Mutating a nanobody against a peroxiredoxin

The target is a peroxiredoxin from unclassified Candidatus Aminicenantes.

Target sequence: MAKKMVLALASSGVEKLTVGGIILSGAVAQDMEVKVFLLLGGAYAFRKDVADKIQDPGEAHYNKEELLNGFQRANVPYWLDYYKQAKELGNVTFLLCGTAGKIWISDKPEDFVDLVDEVCGIGEYISSIEEADFHIII

Starting nanobody, numbered sequentially along the chain: QVQLQESGGGLVQAGGSLRLSCAASGYTISNFLTGWYRQAPGKEREFVAAILFFGPIKYADSVKGRFTISRDNAKNTVYLQMNSLKPEDTAVYYCAAINLSRGKYDYWGQGTQVTVSS

Here is the predicted structure of the unmutated complex.
């Protein structure tokens, strides 16, 4: 049976979103079933009007220019590309926390990038963790 | 302009091996999602293998343990080593480089025929 991962995106810092994407790529390569939960920071980052414009680190003491130059040197793609790749090649479901969506704009999937599959509440998140082999929150 | 050229196809008996090559020009191959797809007559094109961003490798279930994808960045070339070939592997094999950012076009080679006889 395929192993199950819950990946919760709670941050909108570019470094956090990138790490989440790298982890997701590894899970996809191992044929895991992954649910990606968009919590507060993830819900912000996945807005249609935001997703292609995130370059700021979430960690206050990081030097932004140094981080972005490092990404370029290491051939790290834009953070969103990892999630698009995962949807194309993997068994990945993106779930928007309805409350988190409403905090920023709405609980309507059409206000978010096309990757978003479902809207959910905290009950579904907790139930999914209970069933998962791996749970990671970033 | 991105160009992809497949080579290495041919006729082989069941149980045999072939190595496909995909030479890329017009870009650095490590900057794209790079992989192999195949299409048998009358069927839809299907995923075979890919090297994901940051290096993880994914295979279709039907080829796991038999096929190996690899990349030589110095030659800007992606390979597909196909072992233990079966008649159902008969197809045109396509190399693809996919840029998922901002709705950019996918790039496909012309294809190379692989025919596996009984």
């Amino acid at each position: 049976m395929a192993k199950k991962m819950v990946l919760a995106l709670a941050s909108s810092g570019v470094e956090k979103l990138t790490v989440g994407g790298i982890i997701l790529s590894g899970a996809v390569a191992q044929d895991m079933e992954v649910k990606v939960f968009l919590l507060l920071g993830g819900a912000y980052a996945f807005r249609k009007d935001v997703a292609d414009k995130i370059q700021d680190p979430g960690e206050a003491h990081y030097n932004k220019e140094e981080l972005l130059n490092g990404f370029q040197r290491a051939n790290v793609p834009y953070w969103l590309d990892y999630y698009k790749q995962a949807k194309e090649l993997g068994n990945v479901t993106f779930l928007l926390c309805g409350t988190a969506g409403k905090i920023w704009i709405s609980d309507k999937p059409e206000d978010f990038v096309d990757l978003v599959d479902e809207v959910c509440g905290i009950g579904e998140y907790i139930s999914s963790i209970e069933e998962a082999d791996f749970h990671i929150i970033i | 302009q991105v160009q992809l050229q497949e080579s290495g196809g041919g006729l082989v008996q069941a149980g045999g091996s072939l190595r496909l090559s995909c030479a890329a020009s017009g870009y650095t191959i490590s900057n794209f999602l790079t992989g192999w797809y195949r299409q048998a007559p009358g069927k839809e094109r299907e995923f075979v293998a890919a090297i994901l961003f940051f290096g993880p490798i994914k295979y279709a279930d039907s080829v796991k343990g038999r096929f190996t994808i690899s990349r030589d960045n110095a030659k800007n070339t992606v390979y597909l080593q196909m072992n233990s070939l079966k008649p159902e592997d008969t197809a045109v094999y396509y190399c693809a480089a996919i840029n998922l950012s901002r709705g950019k076009y996918d790039y496909w080679g012309q294809g190379t025929q692989v025919t596996v006889s009984s």

All structures and binding effects here are computed predictions, not bench measurements.

The first mutant, L100W in CDR3, is predicted to boost binding and becomes the baseline. The leucine lies against target K84 and Q85, with a backbone hydrogen bond to K84. Tryptophan keeps all of that and also reaches target E88, which gains a salt bridge with nanobody K104. The broad ring probably covers the long side chains of this target helix better than leucine can.

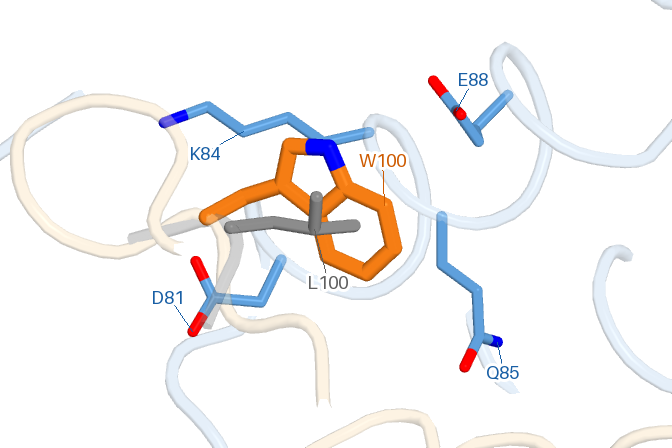
L100W beside target D81, K84, Q85 and E88, with the old side chain gray, the new one orange and target residues blue. Throughout, dashed lines are the polar contacts of just the one model drawn; the text follows the consensus of the predictions, so the two can differ.

I57H with K104R underperforms in silico, so both are dropped. Arginine preserves the salt bridge to target E88, while histidine gives up a faint contact with target A29. Nanobody A50, I51 and I98 gain contacts, but P56 leaves target S25, and W100 loses its hold on target E88 and its hydrogen bond to K84. That rearrangement may be the cost, though either mutation could cause it.

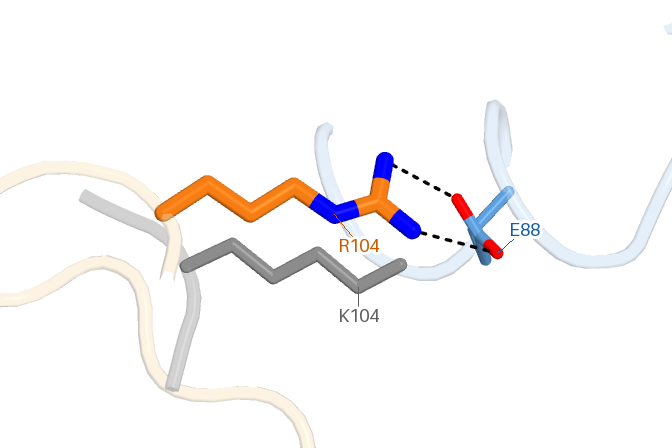
K104R with target E88.

S30D in CDR1 leaves predicted binding about the same and is not kept. Serine rests against target N75, whereas aspartate only grazes it, which suggests this contact contributes little.

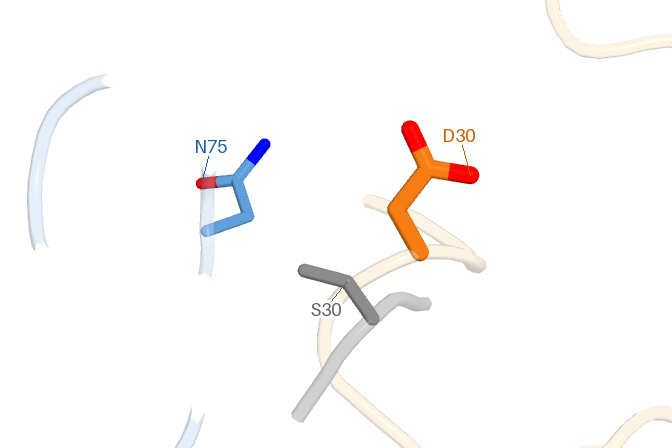
S30D with target N75.

S30Q plus P56R is expected to give a much weaker binder. The model cannot place this mutant reliably, so there are no new contacts to read. In the baseline, nanobody P56 sits against target S25 and G26, where a long, charged arginine may fit poorly. Position 30 has just tolerated a change, making P56R the likelier culprit, but the two are not separated.

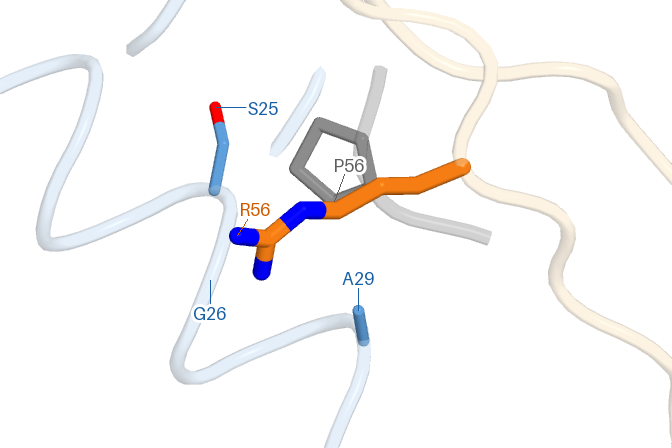
P56R with target S25, G26 and A29.

Combining L52F and W100F makes no real difference in silico, and the baseline stays. In CDR2, L52 touches only target Q85, while phenylalanine also reaches S25, V28 and L89. F100 reproduces the tryptophan's contacts, and nanobody L33 and I98 now meet target E88. The extra contact brings no net benefit, although a gain at one position could be masking a loss at the other.

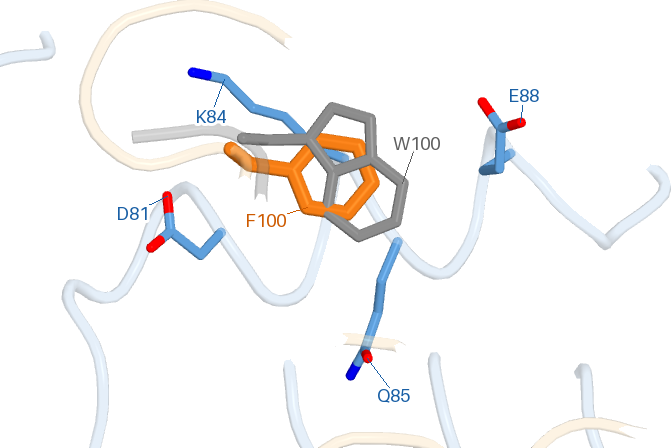
W100F with target D81, K84, Q85 and E88.

L33D together with F53M is predicted to destabilize the complex severely, leaving no trustworthy binding mode. Nanobody L33 normally covers target Q85 and L89, and F53 nestles among target P77, D81, Y82 and Q85. Burying aspartate against a leucine would be costly, and a flexible methionine may replace the ring poorly, so both are suspects.

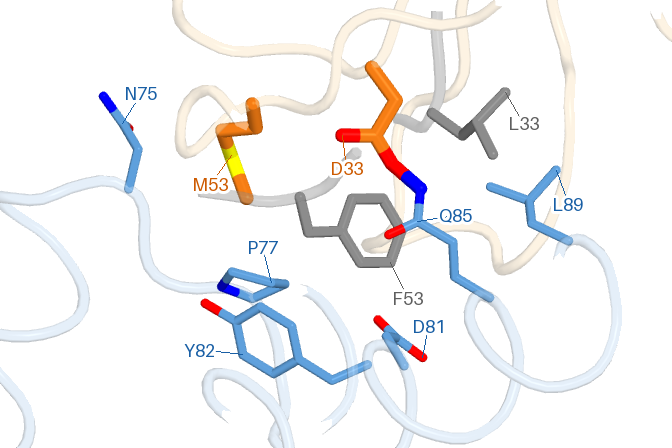
F53M and L33D with target N75, P77, D81, Y82, Q85 and L89.

The L52Q and F53K mutant underperforms badly in silico, with no dependable placement on the target. It turns two hydrophobic residues around target Q85 into polar ones. Lysine might seem a match for target D81, but this spot is also lined by P77 and Y82, and shedding water from a charge there probably costs more than it returns.

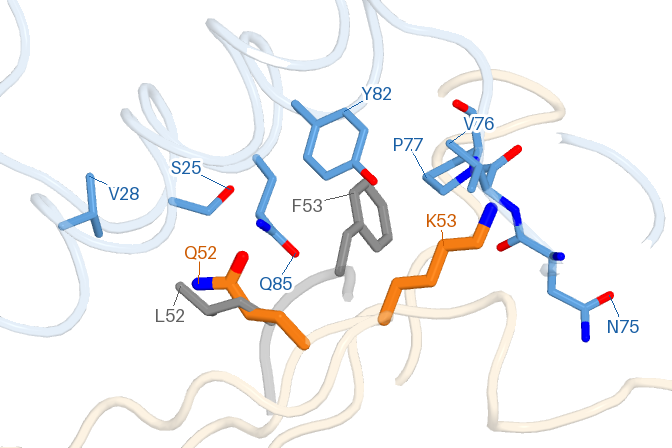
L52Q and F53K laid onto the baseline's pose, with target S25, V28, N75, V76, P77, Y82 and Q85.

F53L with S101R is expected to make a stronger binder, and both mutations join the baseline. Leucine retains the ring's contacts with target P77, D81, Y82 and Q85, including the backbone hydrogen bond to Q85, so this site apparently does not require an aromatic. R101 trades the serine's hydrogen bond to target D81 for light contact with Y78 and D81, placing a positive charge near an acid. Nanobody F47 and K58 leave target L89, and K58 instead meets A29 and hydrogen bonds to the V28 backbone. Neither mutation can be credited alone.

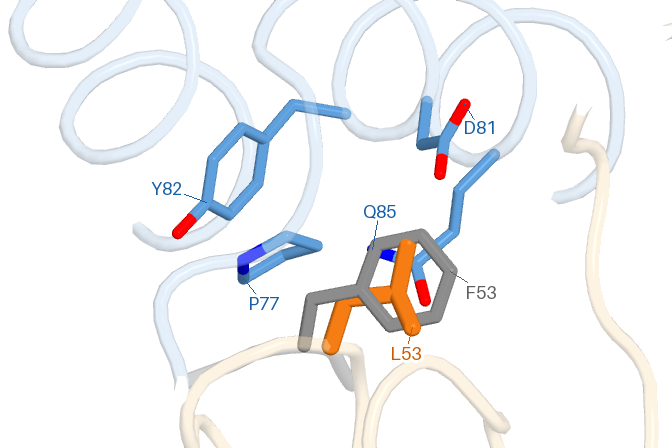
F53L with target P77, D81, Y82 and Q85.

Pairing L33P with L52M is predicted to diminish binding sharply, and the model finds no convincing complex. Both original leucines touch target Q85, and L33 also touches L89. Proline removes a backbone NH and restricts the chain, so it may distort the end of CDR1. Methionine looks the milder change, but it is not tested by itself.

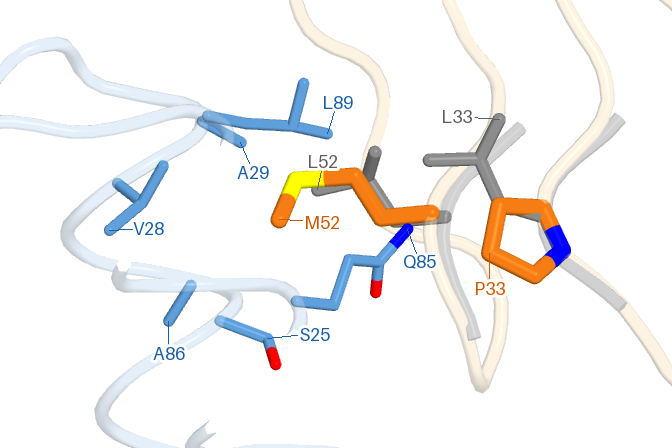
L52M and L33P with target S25, V28, A29, Q85, A86 and L89.

W100Y plus R101M underperforms by a wide margin in silico. Locally, little seems amiss: tyrosine keeps the tryptophan's contacts, including a hydrogen bond to target E88 seen in this baseline, and adds D81. Methionine skims target Y78 and D81 as arginine does, but without the charge. Farther off, nanobody K104 loses its salt bridge to target E88, and K58 slips from target V28 and A29 back to L89. Weaker charge pairing along this acidic stretch is a plausible explanation.

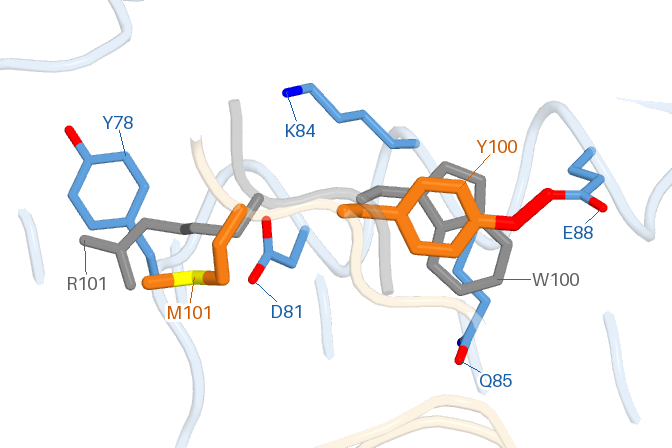
W100Y and R101M with target Y78, D81, K84, Q85 and E88.

On its own, P56N is predicted to destabilize the complex greatly. Asparagine replaces the proline's snug contact with target S25 with a hydrogen bond, and nanobody F54 loses touch with target V76. Those small changes hardly explain so large a drop. Proline may be holding CDR2 in shape, which would also fit the result for the P56R mutant.

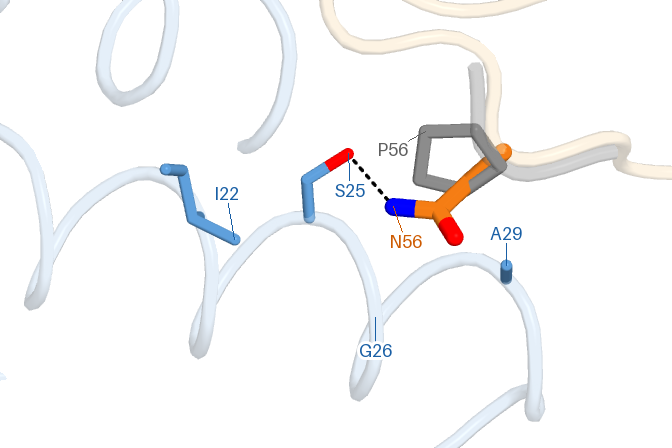
P56N with target I22, S25, G26 and A29.

A far weaker binder is expected from L33W with F54Y. Tryptophan keeps target L89 but loses Q85. Nanobody F54 lies against target I22, V76, P77 and Y82, while tyrosine merely brushes V76. Nanobody K58 again retreats from target V28 and A29, and W100 loses its hydrogen bond to target E88. Both replacements are larger yet touch less, suggesting that the added bulk pushes the surfaces out of register.

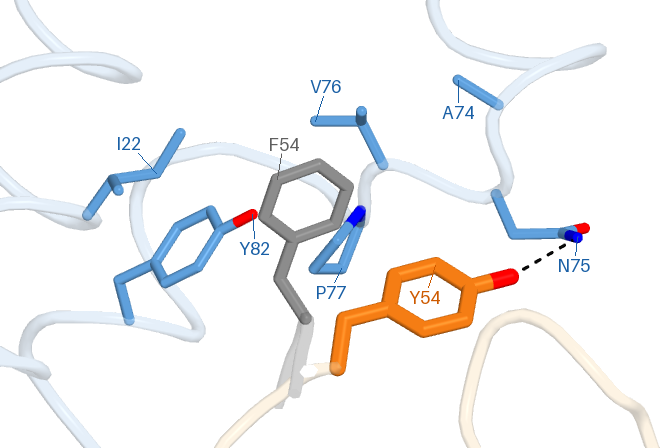
F54Y with target I22, A74, N75, V76, P77 and Y82.

L53N combined with W100Q is predicted to diminish binding drastically, and the mutant's position on the target is uncertain. Amides replace both the leucine beside target P77 and Y82 and the ring over target K84, Q85 and E88. They can form hydrogen bonds, but probably cannot make up for the nonpolar surface removed.

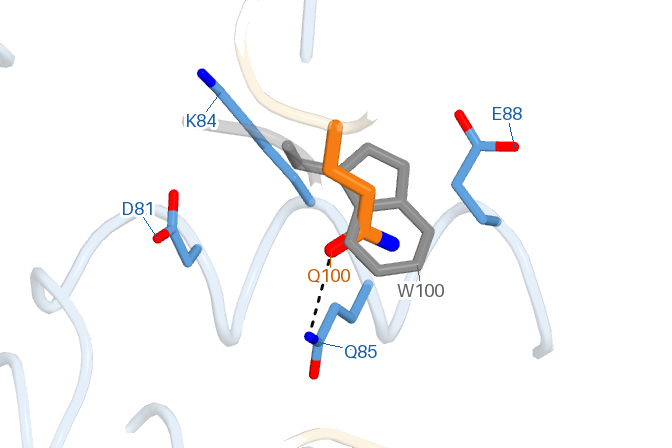
W100Q with target D81, K84, Q85 and E88.

The mutant carrying L53V and F54L falls far short of the baseline in silico, with no reliable docking. Both positions stay hydrophobic but shrink. Valine is shorter than leucine and branches next to the backbone, so it may fail to fill the space between target P77, Y82 and Q85. What leucine does in place of the F54 ring near target I22 and V76 cannot be separated out.

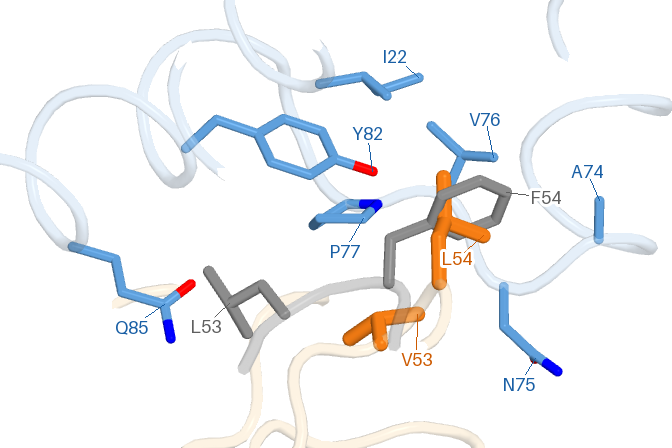
F54L and L53V with target I22, A74, N75, V76, P77, Y82 and Q85.

K104T alone is expected to make a much weaker binder, one the model cannot seat with any certainty. The lysine forms a salt bridge with target E88, and threonine has neither the charge nor the reach to do so. As a single mutation, this is good evidence that the pairing matters in this baseline.

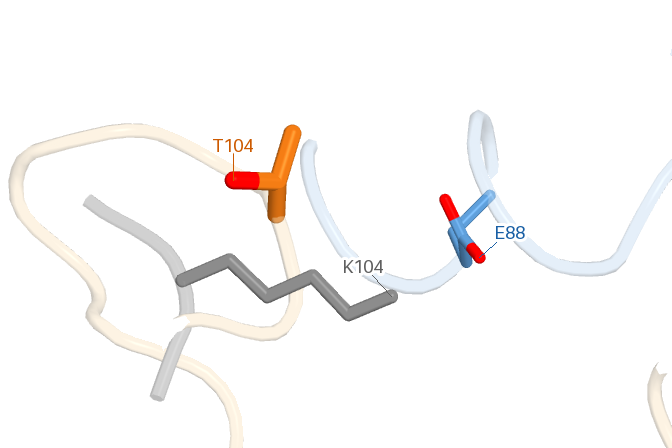
K104T with target E88.

S30D with F54G outperforms the baseline in silico, and both are carried forward. D30 lightly touches target N75, where serine by now has no consistent contact. Glycine gives up the ring's contacts with target I22, V76 and P77 and only grazes Y82. In exchange, nanobody L53 gains a backbone hydrogen bond to target S25, P56 reaches target A29, and R101 forms a salt bridge with target D52. Since S30D was neutral on an earlier baseline, F54G is the likelier cause, perhaps because glycine's small size and backbone freedom let CDR2 settle closer.

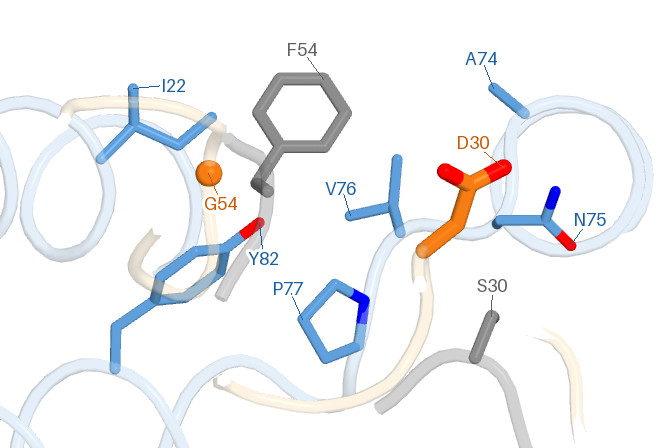
F54G and S30D with target I22, A74, N75, V76, P77 and Y82.

Adding G54N and W100F is predicted to diminish binding. Asparagine contacts target I22 and Y82, but the hydrogen bond from nanobody L53 to target S25 disappears, as does the contact between P56 and target A29. Phenylalanine adds target D81 but cannot hydrogen bond to E88. W100F was part of a neutral pair earlier, so suspicion leans toward a side chain at 54 undoing the closer fit.

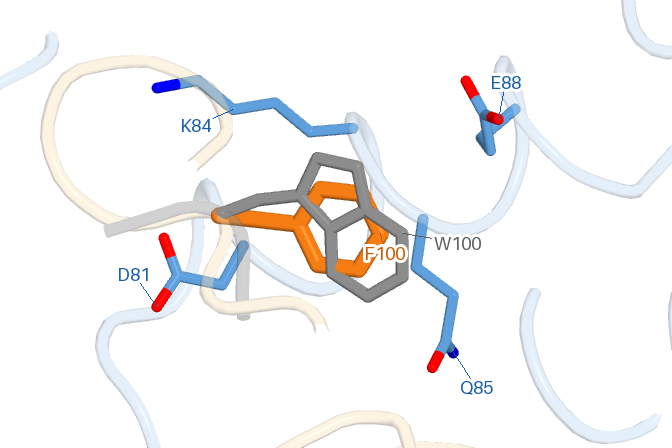
W100F with target D81, K84, Q85 and E88.

L53I with G103P is expected to yield a weaker binder. Isoleucine keeps the contacts with target P77, D81, Y82 and Q85 but loses the backbone hydrogen bond to S25, and proline lacks the glycine's slight contact with target K84. Nanobody D30 moves against target N75, while L33 leaves target Q85, P56 leaves target A29, and R101 loses its salt bridge to target D52. Branching near the backbone at 53, a stiffer CDR3, or both could be responsible.

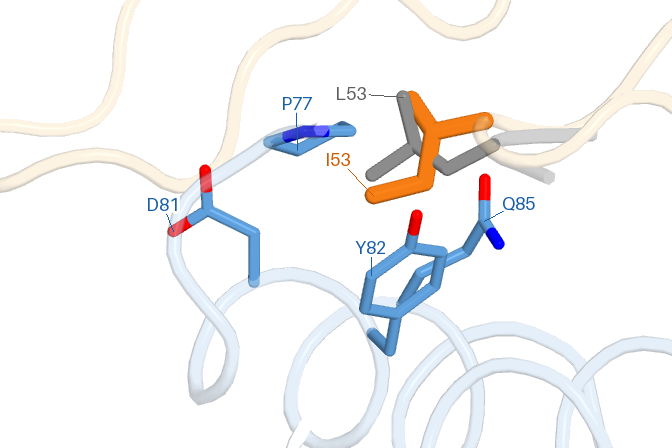
L53I with target P77, D81, Y82 and Q85.

The best design overall carries S30D, F53L, F54G, L100W and S101R. It is predicted to bind far more strongly than the starting nanobody, and its interface is modelled with confidence.

Final sequence: QVQLQESGGGLVQAGGSLRLSCAASGYTIDNFLTGWYRQAPGKEREFVAAILLGGPIKYADSVKGRFTISRDNAKNTVYLQMNSLKPEDTAVYYCAAINWRRGKYDYWGQGTQVTVSS

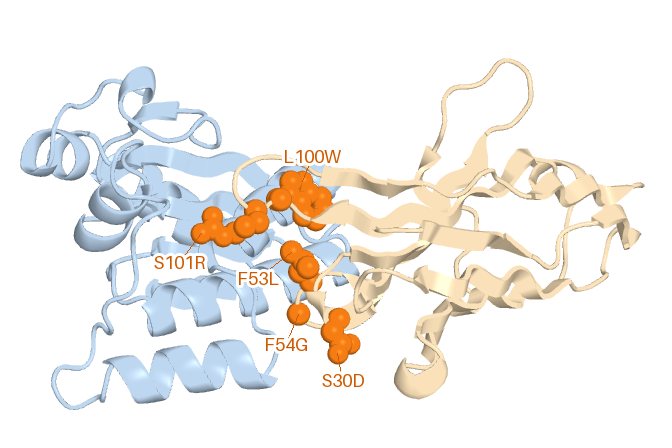
The whole final complex, with the target pale blue, the nanobody pale orange and side chains that differ from the start as orange spheres.

For this target, the predictions favor hydrophobic cover along the helix running from D81 to L89, flanked by positive charges. On the nanobody, that means leucine at 53 against target P77 and Y82, leucine at 33 and a hydrophobic residue at 52 around target Q85, and a large aromatic at 100, preferably tryptophan, across target K84, Q85 and E88. Nanobody K104 pairs with target E88, R101 with target D52, and K58 and K64 with target D31. Near target S25 and A29, the predictions favor proline at 56 and glycine at 54, which appear to let CDR2 lie close.

The clearest things to avoid are losing P56 or the charge at 104, since single mutations at each sharply diminish predicted binding. Paired mutations also argue, less directly, against polar residues at 52 and 53, valine or isoleucine at 53, a charge, proline or extra bulk at 33, and removing the charge at 101. Extra contacts are not enough in themselves: a side chain that touches more of the target can come with a poorer fit for its neighbors.